User: A proline sits between an aspartate and an alanine in a glycine-rich loop of my target, Cu-Zn superoxide dismutase 2 from Aquifex aeolicus. I want to know what suits a 67-residue minibinder to this site.

Target sequence: QDLKAHAELINTEGEVIGKAELIETNSGVLIKLNAKGLPPNAELAFHIHERGECKPPTFKSAKGHFNPYGKKHGLLNPEGPHAGDMPNIYTDDKGNVRVQVLNPFVTLKKGEKNSLFKEGGTALVIHSGPDDYKSDPAGNAGKRIACGVIR

Starting binder: RSERERLLEFAYGKLPYLKERAEAAGAKANLNINPDEWEDYTVDDLGGLKESMLEYDREVQEAERRQ

Structure prediction before any mutation:
């Protein structure tokens, strides 16, 4: 069973700026992100959101963080994390990022509570600022600046 | 007035005060809060936001006390 997914990320103007490959593993989902046109020299929050819709410019269509287990936001929150919580990403001096992250809280297997292929879909979202890893509900991460539907 | 409406009123009422206090204390206003997202928050999310704002206020007061 070869479970993979991908996402094409667009910015607030609807322009394609990157792509992600998602790969099921025995330990969660490996996410390989390659994107450009982001704020340079920045630490930015990177999350999975609970609706697979990316309508610019605000990306409110993606709704909140993917949180099937009803926990609080934050990798460092003792009552967390959301299943969609992941470490911040860092852009270089040209606004580019290449990163690989393992999300151990999610799966690409259909029918699971934490499936990224649930009804309504899911999306990857990059925020304008860093996740503080503890403040519910969103880590004070700021505006959504890129979004890609996971398919 | 619903719980959701009460929590939104709290958040909107508190935001300018917290930003002003952080600036006055010499701390950078490192509060990347975007009210445009609050209209899609659940009641639980808004409760979390309230807790975050109260914690931030406590941290600013602590920094001022240590001067």
């Amino acid at each position: 069973q070869d479970l993979k997914a991908h996402a094409e990320l667009i910015n607030t103007e609807g322009e394609v700026i990157g792509k992600a490959e998602l790969i099921e593993t025995n330990s969660g989902v490996l996410i390989k992100l390659n994107a450009k046109g982001l704020p340079p020299n920045a630490e930015l929050a990177f999350h999975i959101h609970e609706r697979g819709e990316c309508k610019p410019p605000t990306f409110k269509s993606a709704k909140g963080h993917f949180n099937p287990y009803g926990k609080k936001h934050g990798l460092l929150n003792p009552e967390g994390p959301h299943a969609g919580d992941m470490p911040n990403i860092y852009t270089d001096d040209k606004g580019n990022v290449r990163v690989q992250v393992l999300n151990p809280f999610v799966t690409l297997k259909k029918g699971e509570k934490n499936s990224l292929f649930k009804e309504g879909g899911t999306a990857l979202v990059i925020h304008s600022g860093p996740d503080d890893y503890k403040s519910d509900p969103a880590g004070n991460a700021g505006k959504r600046i890129a979004c890609g539907v996971i398919r | 007035r619903s719980e959701r409406e009460r929590l939104l009123e709290f958040a909107y009422g508190k935001l300018p005060y917290l930003k002003e206090r952080a600036e006055a204390a010499g701390a950078k206003a490192n509060l990347n809060i975007n009210p445009d997202e609050w209209e899609d928050y659940t009641v639980d999310d808004l409760g979390g936001l309230k807790e975050s704002m109260l914690e931030y206020d406590r941290e600013v007061q602590e920094a001022e006390r240590r001067q």

Advisor: All structures and binding effects here are predicted, and none is measured. Each candidate is compared with the parent sequence, meaning the best design so far. The starting binder has no reliable placement on the target.

User: Would changing the binder's Asp40 to Tyr be a gain or a loss for binding?

Advisor: Neither one, by prediction. Position 40 in helix 2 trades a negative charge for an aromatic ring, but the binder still lacks a reliable placement, so there are no contacts to compare. The parent sequence stays.

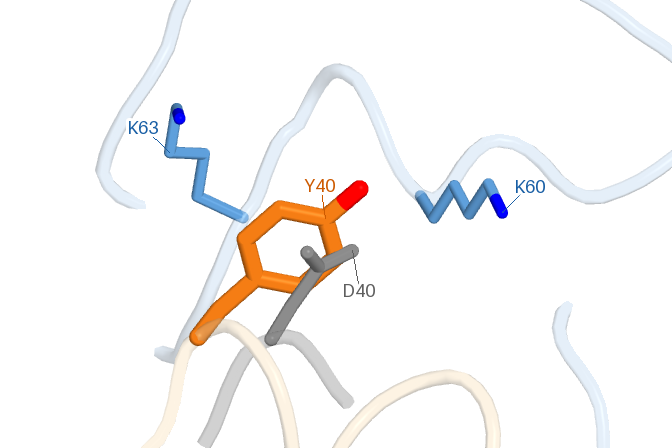
Asp40 to Tyr near target Lys60 and Lys63, with the old side chain gray, the new one orange and target residues blue. Dashes in these pictures mark polar contacts in a single prediction; the text counts only contacts that most of the models share.

User: Does combining Ile33 to Tyr, Asp45 to Gln and Leu49 to Ile disrupt association with the target?

Advisor: No, predicted association is strongly promoted, and this becomes the parent sequence. The binder now takes a defined position. Its loop residue Tyr33 hydrogen-bonds to and lies against target Asn140, while Gln45 and Ile49 in helix 3 rest on target Pro137. Uncharged side chains plausibly suit the nonpolar proline ring, but no substitution can take the credit alone.

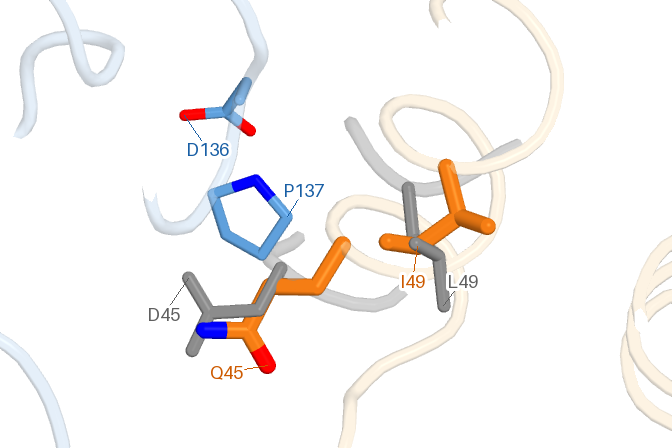
Leu49 to Ile and Asp45 to Gln, with target Asp136 and Pro137.

User: Tell me whether the candidate with Asn32 to Phe, Asp36 to Glu and Asp40 to Glu gains or loses affinity.

Advisor: It loses a great deal of predicted affinity. Loop position 32 keeps its backbone hydrogen bond with target Gly142, and the new ring meets target Ser128, Gly129, Pro130 and Ala141. In helix 2, however, the salt bridges from Asp36 to target Lys143 and from Asp40 to target Lys60 disappear, and binder Asn30 loses contacts too. The longer acids may hold their charges in the wrong place.

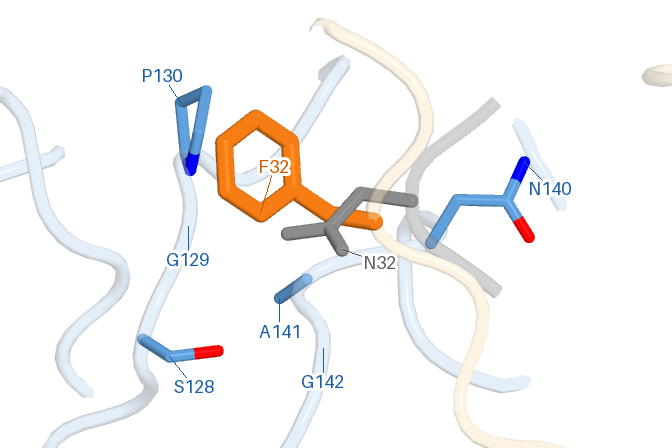
Asn32 to Phe, with target Ser128 through Pro130 and Asn140 through Gly142.

User: Would Tyr33 to Thr with Asn34 to Ser be a gain or a loss?

Advisor: A large predicted loss. In the parent's loop, Tyr33 engages target Asn140 and Asn34 lies against target Gly142 and Lys143. With both shortened, the binder has no dependable position, perhaps because the smaller side chains cannot fill that space.

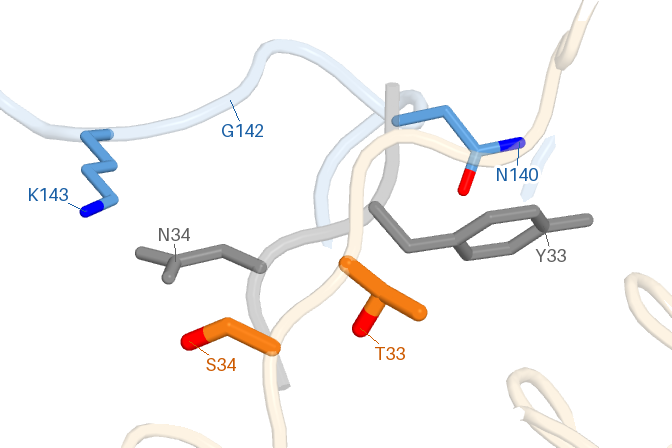
Tyr33 to Thr and Asn34 to Ser, with target Asn140, Gly142 and Lys143.

User: Does Gln45 to Glu with Ser52 to Asn disrupt association?

Advisor: Yes, slightly, in the model. Both helix 3 positions keep their partners, 45 resting on target Pro137 and 52 hydrogen-bonding to target Ser135 and Asn140. But Glu45 brings a negative charge close to the target's Glu50, and repulsion may explain the small cost.

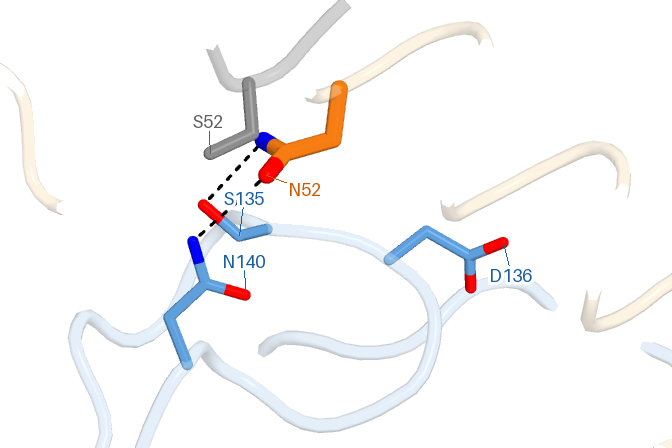
Ser52 to Asn, with target Ser135, Asp136 and Asn140.

User: Tell me whether affinity rises or falls with Glu37 to Asp, Ser52 to Asn and Tyr56 to Ile.

Advisor: Neither; predicted affinity is about the same, and the parent sequence stays. In helix 2, Asp37 preserves the salt bridge to target Arg144. In helix 3, position 52 keeps its hydrogen bond to target Asn140 but not to Ser135, and Ile56 gives up the tyrosine's bond to target Asp132. Gains and losses may cancel.

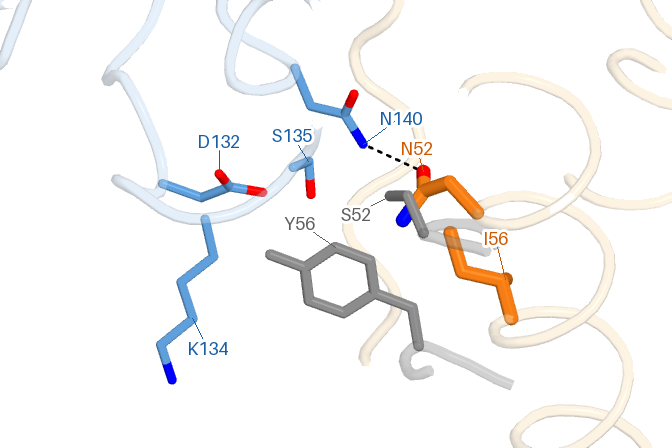
Ser52 to Asn and Tyr56 to Ile, with target Asp132, Lys134, Ser135 and Asn140.

User: Would Asn32 to Leu, Tyr41 to His and Ser52 to His be a gain or a loss?

Advisor: A large computed loss. The parent's Asn32 pairs backbones with target Gly142, its loop residue Tyr41 leans on target Pro137, and its Ser52 bonds to target Ser135 and Asn140. The candidate cannot be placed with confidence. Histidine might cover the proline poorly or crowd position 52, but the causes are not separable.

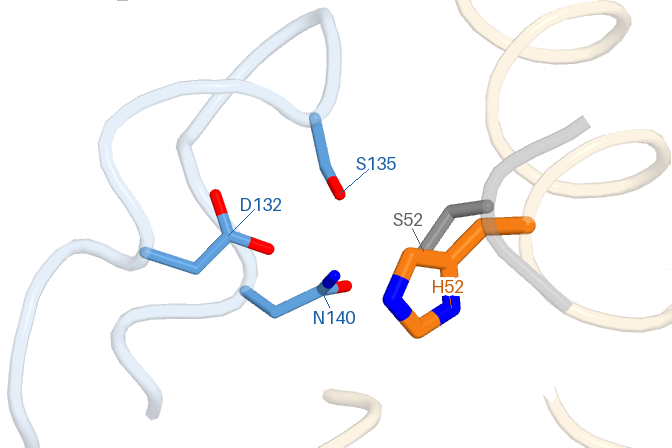
Ser52 to His, with target Asp132, Ser135 and Asn140.

User: Do Tyr33 to Ile, Gly48 to Ser and Ile49 to Leu disrupt association?

Advisor: Yes, predicted association is severely disrupted. In the parent, Tyr33 holds target Asn140, Gly48 in helix 3 grazes target Asp136, and Ile49 meets target Pro137. The candidate has no settled placement. It restores the starting residues at 33 and 49, which suggests that at least one of those positions matters, though Ser48 could contribute.

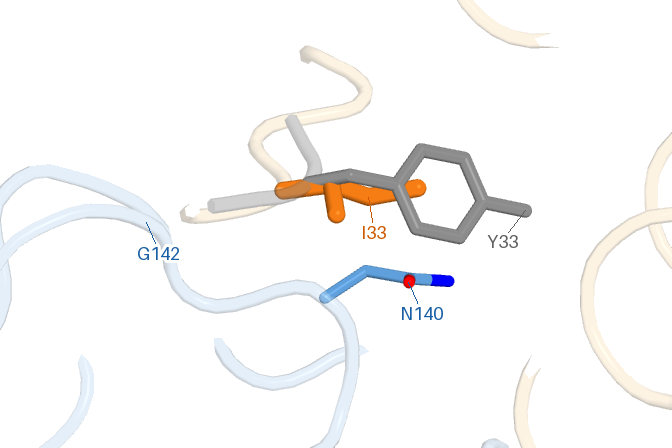
Tyr33 to Ile, with target Asn140 and Gly142.

User: Tell me whether Gly48 to Ser alone gains or loses affinity.

Advisor: It loses predicted affinity. Serine fits more closely against target Asp136 than glycine does, but binder Tyr33 loses its hydrogen bond to target Asn140, and binder Asn30 trades a bond to target Pro130 for one to Asp132. Similar shifts occur in a candidate that fares no worse than its parent, so the contacts do not clearly explain this loss.

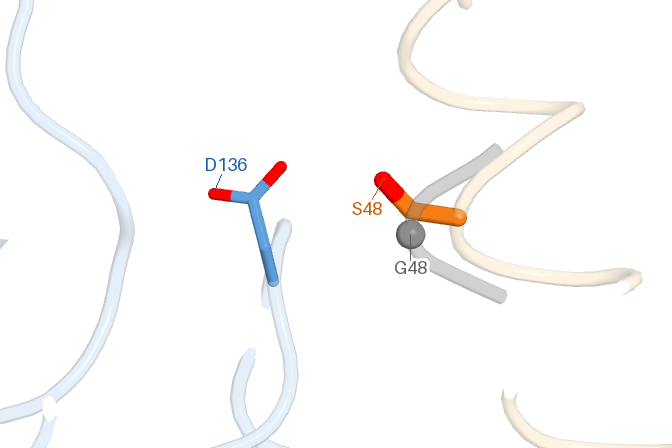
Gly48 to Ser, with target Asp136.

User: Would Gly26 to Arg be a gain or a loss?

Advisor: A loss, as modelled. Neither residue at this loop position touches the target steadily. Glycine allows backbone angles that other residues resist, so arginine may reshape the loop leading to binder Asn30 and Tyr33, whose contacts both change.

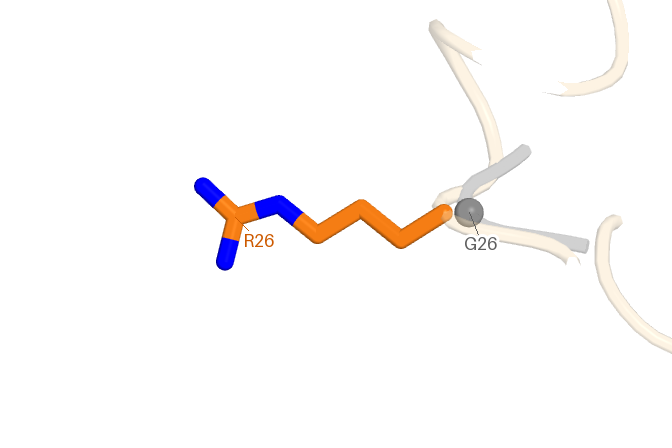
Gly26 to Arg, with no target residue near enough to draw.

User: Does Glu37 to Asp with Gly48 to Ser disrupt association?

Advisor: No, predicted association is slightly promoted, and this becomes the parent sequence. Asp37 keeps the salt bridge to target Arg144, and Ser48 now hydrogen-bonds to target Asp136 as well as resting on it. Binder Tyr56 gains a bond to target Ser135, while Tyr33 loses its bond to target Asn140. Since Ser48 alone is unfavorable, the shorter acid appears to help in this pairing, perhaps by seating the binder so that the hydroxyl reaches its partner.

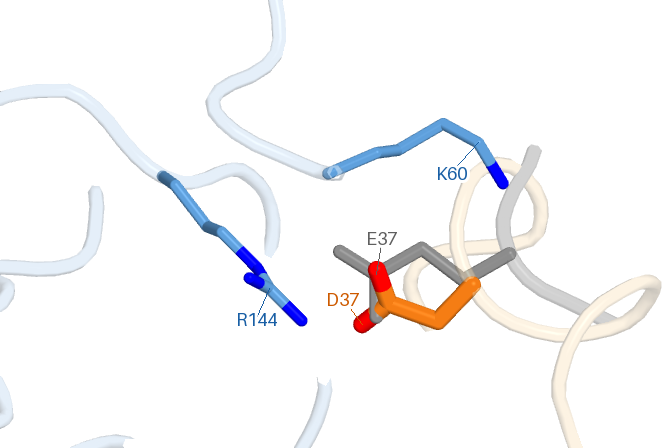
Glu37 to Asp, with target Lys60 and Arg144.

User: Tell me whether the Glu23 to Arg candidate gains or loses affinity.

Advisor: Neither; computed affinity is essentially unchanged, and the substitution is not kept. This helix 1 position has no lasting target contact before or after, which probably explains why it tolerates a charge reversal.

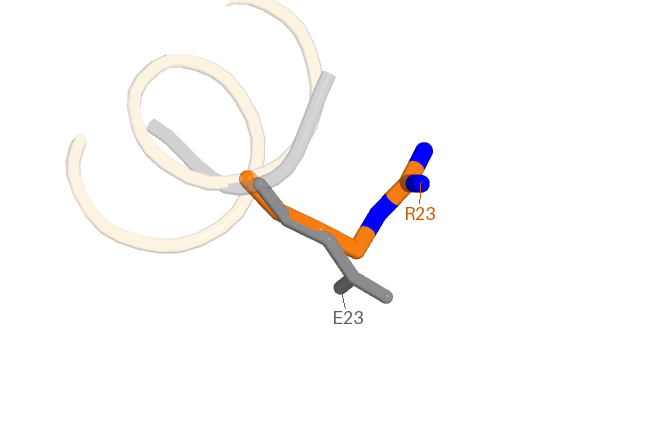
Glu23 to Arg, with no target residue within drawing range.

User: Would Asn30 to Pro, Tyr33 to Ile and Ile49 to Leu be a gain or a loss?

Advisor: A large predicted loss. The binder's loop residue Asn30 hydrogen-bonds to target Asp132 and, through its backbone, to target Asn140. Proline, which has neither a polar side chain nor a backbone NH, makes no steady contact. Ile33 only brushes target Asn140, and Leu49 scarcely reaches target Pro137. Each substitution loosens a contact, so the blame may be shared.

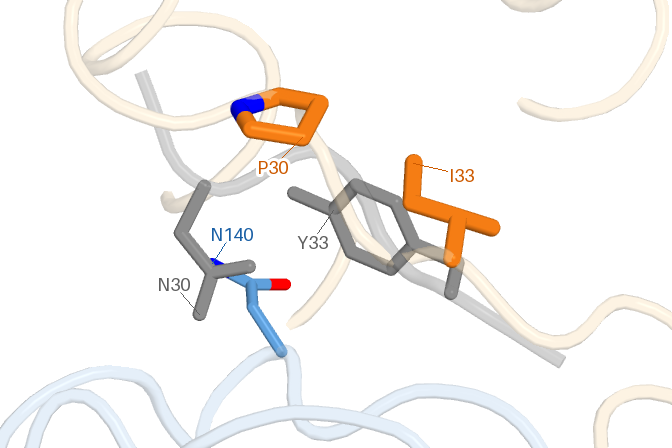
Asn30 to Pro and Tyr33 to Ile near target Asn140, with the old binder overlaid on the new pose.

User: Does Asn34 to Asp with Ser48 to Gly disrupt association?

Advisor: Yes, modelled association is disrupted. Asp34 stays against target Gly142 and Lys143 and adds a salt bridge to the lysine. However, Gly48 gives up the hydrogen bond to target Asp136, and binder Asp37 loses its bridge to target Arg144. The new charge pair apparently does not make up for these.

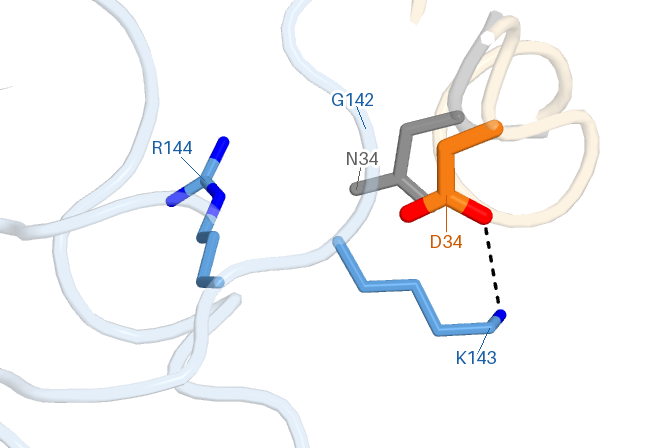
Asn34 to Asp, with target Gly142, Lys143 and Arg144.

User: Tell me whether the candidate with Tyr41 to Glu and Gln45 to Leu gains or loses affinity.

Advisor: It loses predicted affinity heavily. Both parent residues press on target Pro137, and without them the binder has no reliable placement. A carboxylate is probably a poor replacement for an aromatic ring against proline, although Leu45 may also be responsible.

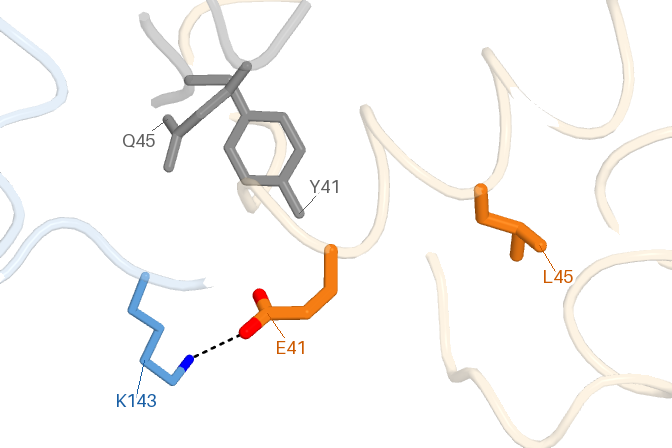
Tyr41 to Glu and Gln45 to Leu with target Lys143, the old binder overlaid on the new pose.

User: Would Ser52 to Asn alone be a gain or a loss?

Advisor: Neither one is predicted, so serine stays. In the current parent, Ser52 has no steady target contact. Asn52 reaches target Ser135 and Asn140 with hydrogen bonds, but binder Tyr56 loses its own bond to Ser135, which may make it an even trade.

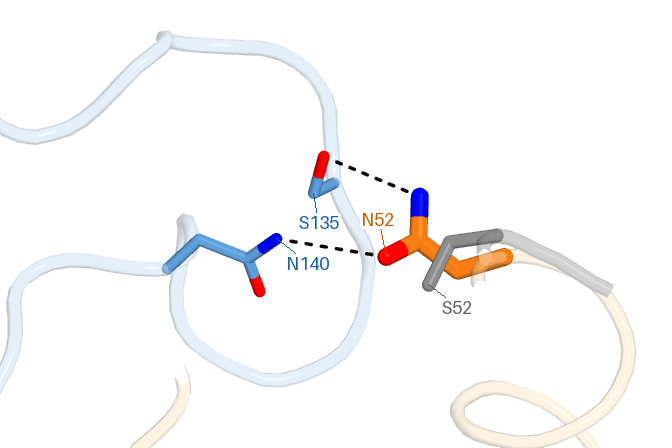
Ser52 to Asn, with target Ser135 and Asn140.

User: Does Tyr56 to Ile disrupt association?

Advisor: Yes, association is expected to weaken. Tyr56 hydrogen-bonds to target Ser135, whereas the shorter, nonpolar isoleucine makes no lasting contact. The lost bond is a plausible cause. The same substitution appears in an earlier, neutral candidate, where the accompanying Asp37 and Asn52 may offset its cost.

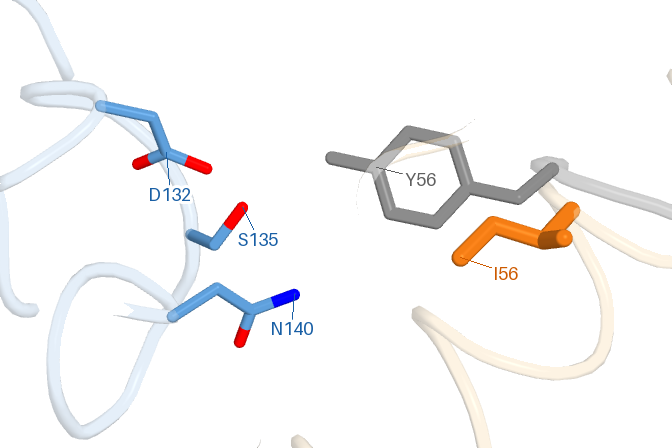
Tyr56 to Ile, with target Asp132, Ser135 and Asn140.

User: Tell me whether the Asp40 to Met candidate gains or loses affinity.

Advisor: It gains a little predicted affinity and becomes the parent sequence. In the outgoing parent, Asp40 no longer forms a salt bridge and only skims target Lys60 and Lys63. Met40 lies against Lys63, plausibly because a flexible nonpolar side chain suits the lysine's hydrocarbon stem.

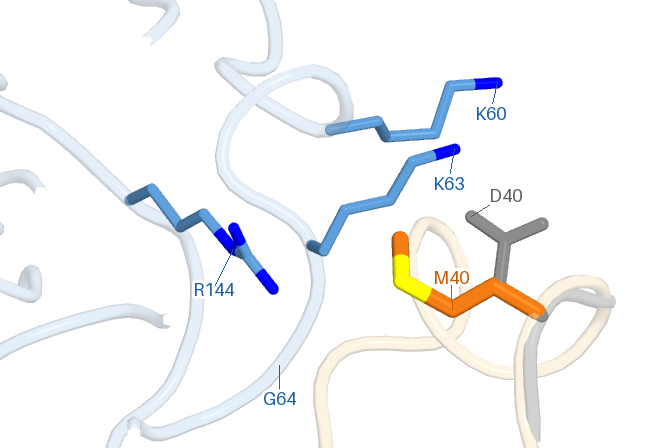
Asp40 to Met, with target Lys60, Lys63, Gly64 and Arg144.

User: Which design is best overall?

Advisor: The one carrying Ile33 to Tyr, Glu37 to Asp, Asp40 to Met, Asp45 to Gln, Gly48 to Ser and Leu49 to Ile. It ranks far above the start, with moderate confidence in its predicted interface.

Final binder: RSERERLLEFAYGKLPYLKERAEAAGAKANLNYNPDDWEMYTVDQLGSIKESMLEYDREVQEAERRQ

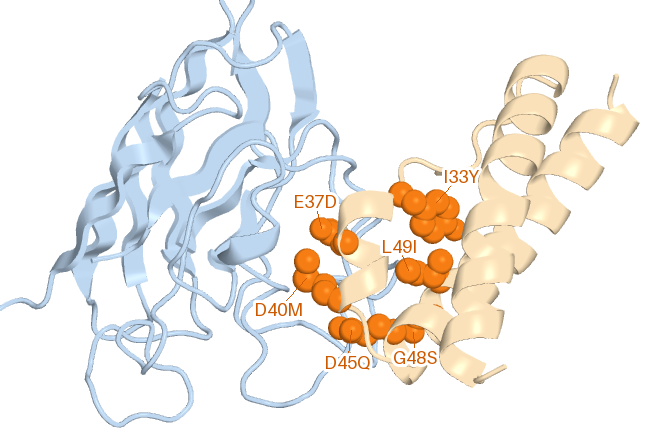
The final complex, with the target pale blue, the binder pale orange and side chains that differ from the start as orange spheres.

User: What does this target want from a binder?

Advisor: The predictions favor covering target Pro137 with the binder's aromatic Tyr41, neutral Gln45 and branched Ile49. They also favor a binder loop that follows target Asn140 through Lys143, with hydrogen bonds from Asn30 and the Asn32 backbone, and close packing from Tyr33 and Asn34. This evidence comes from grouped substitutions, so individual contributions remain uncertain.

Around that core, they favor short acids at binder positions 36 and 37 for target Lys143 and Arg144, tyrosine at 56 for target Ser135 and, modestly, methionine at 40 for target Lys63. Serine at 48, facing target Asp136, is favored only alongside Asp37.

They weigh against returning to Ile33 and Leu49 together, replacing Gly26 with arginine and, more tentatively, placing an acid at 41 or 45. An added salt bridge or hydrogen bond is no assurance of better predicted binding when existing contacts give way.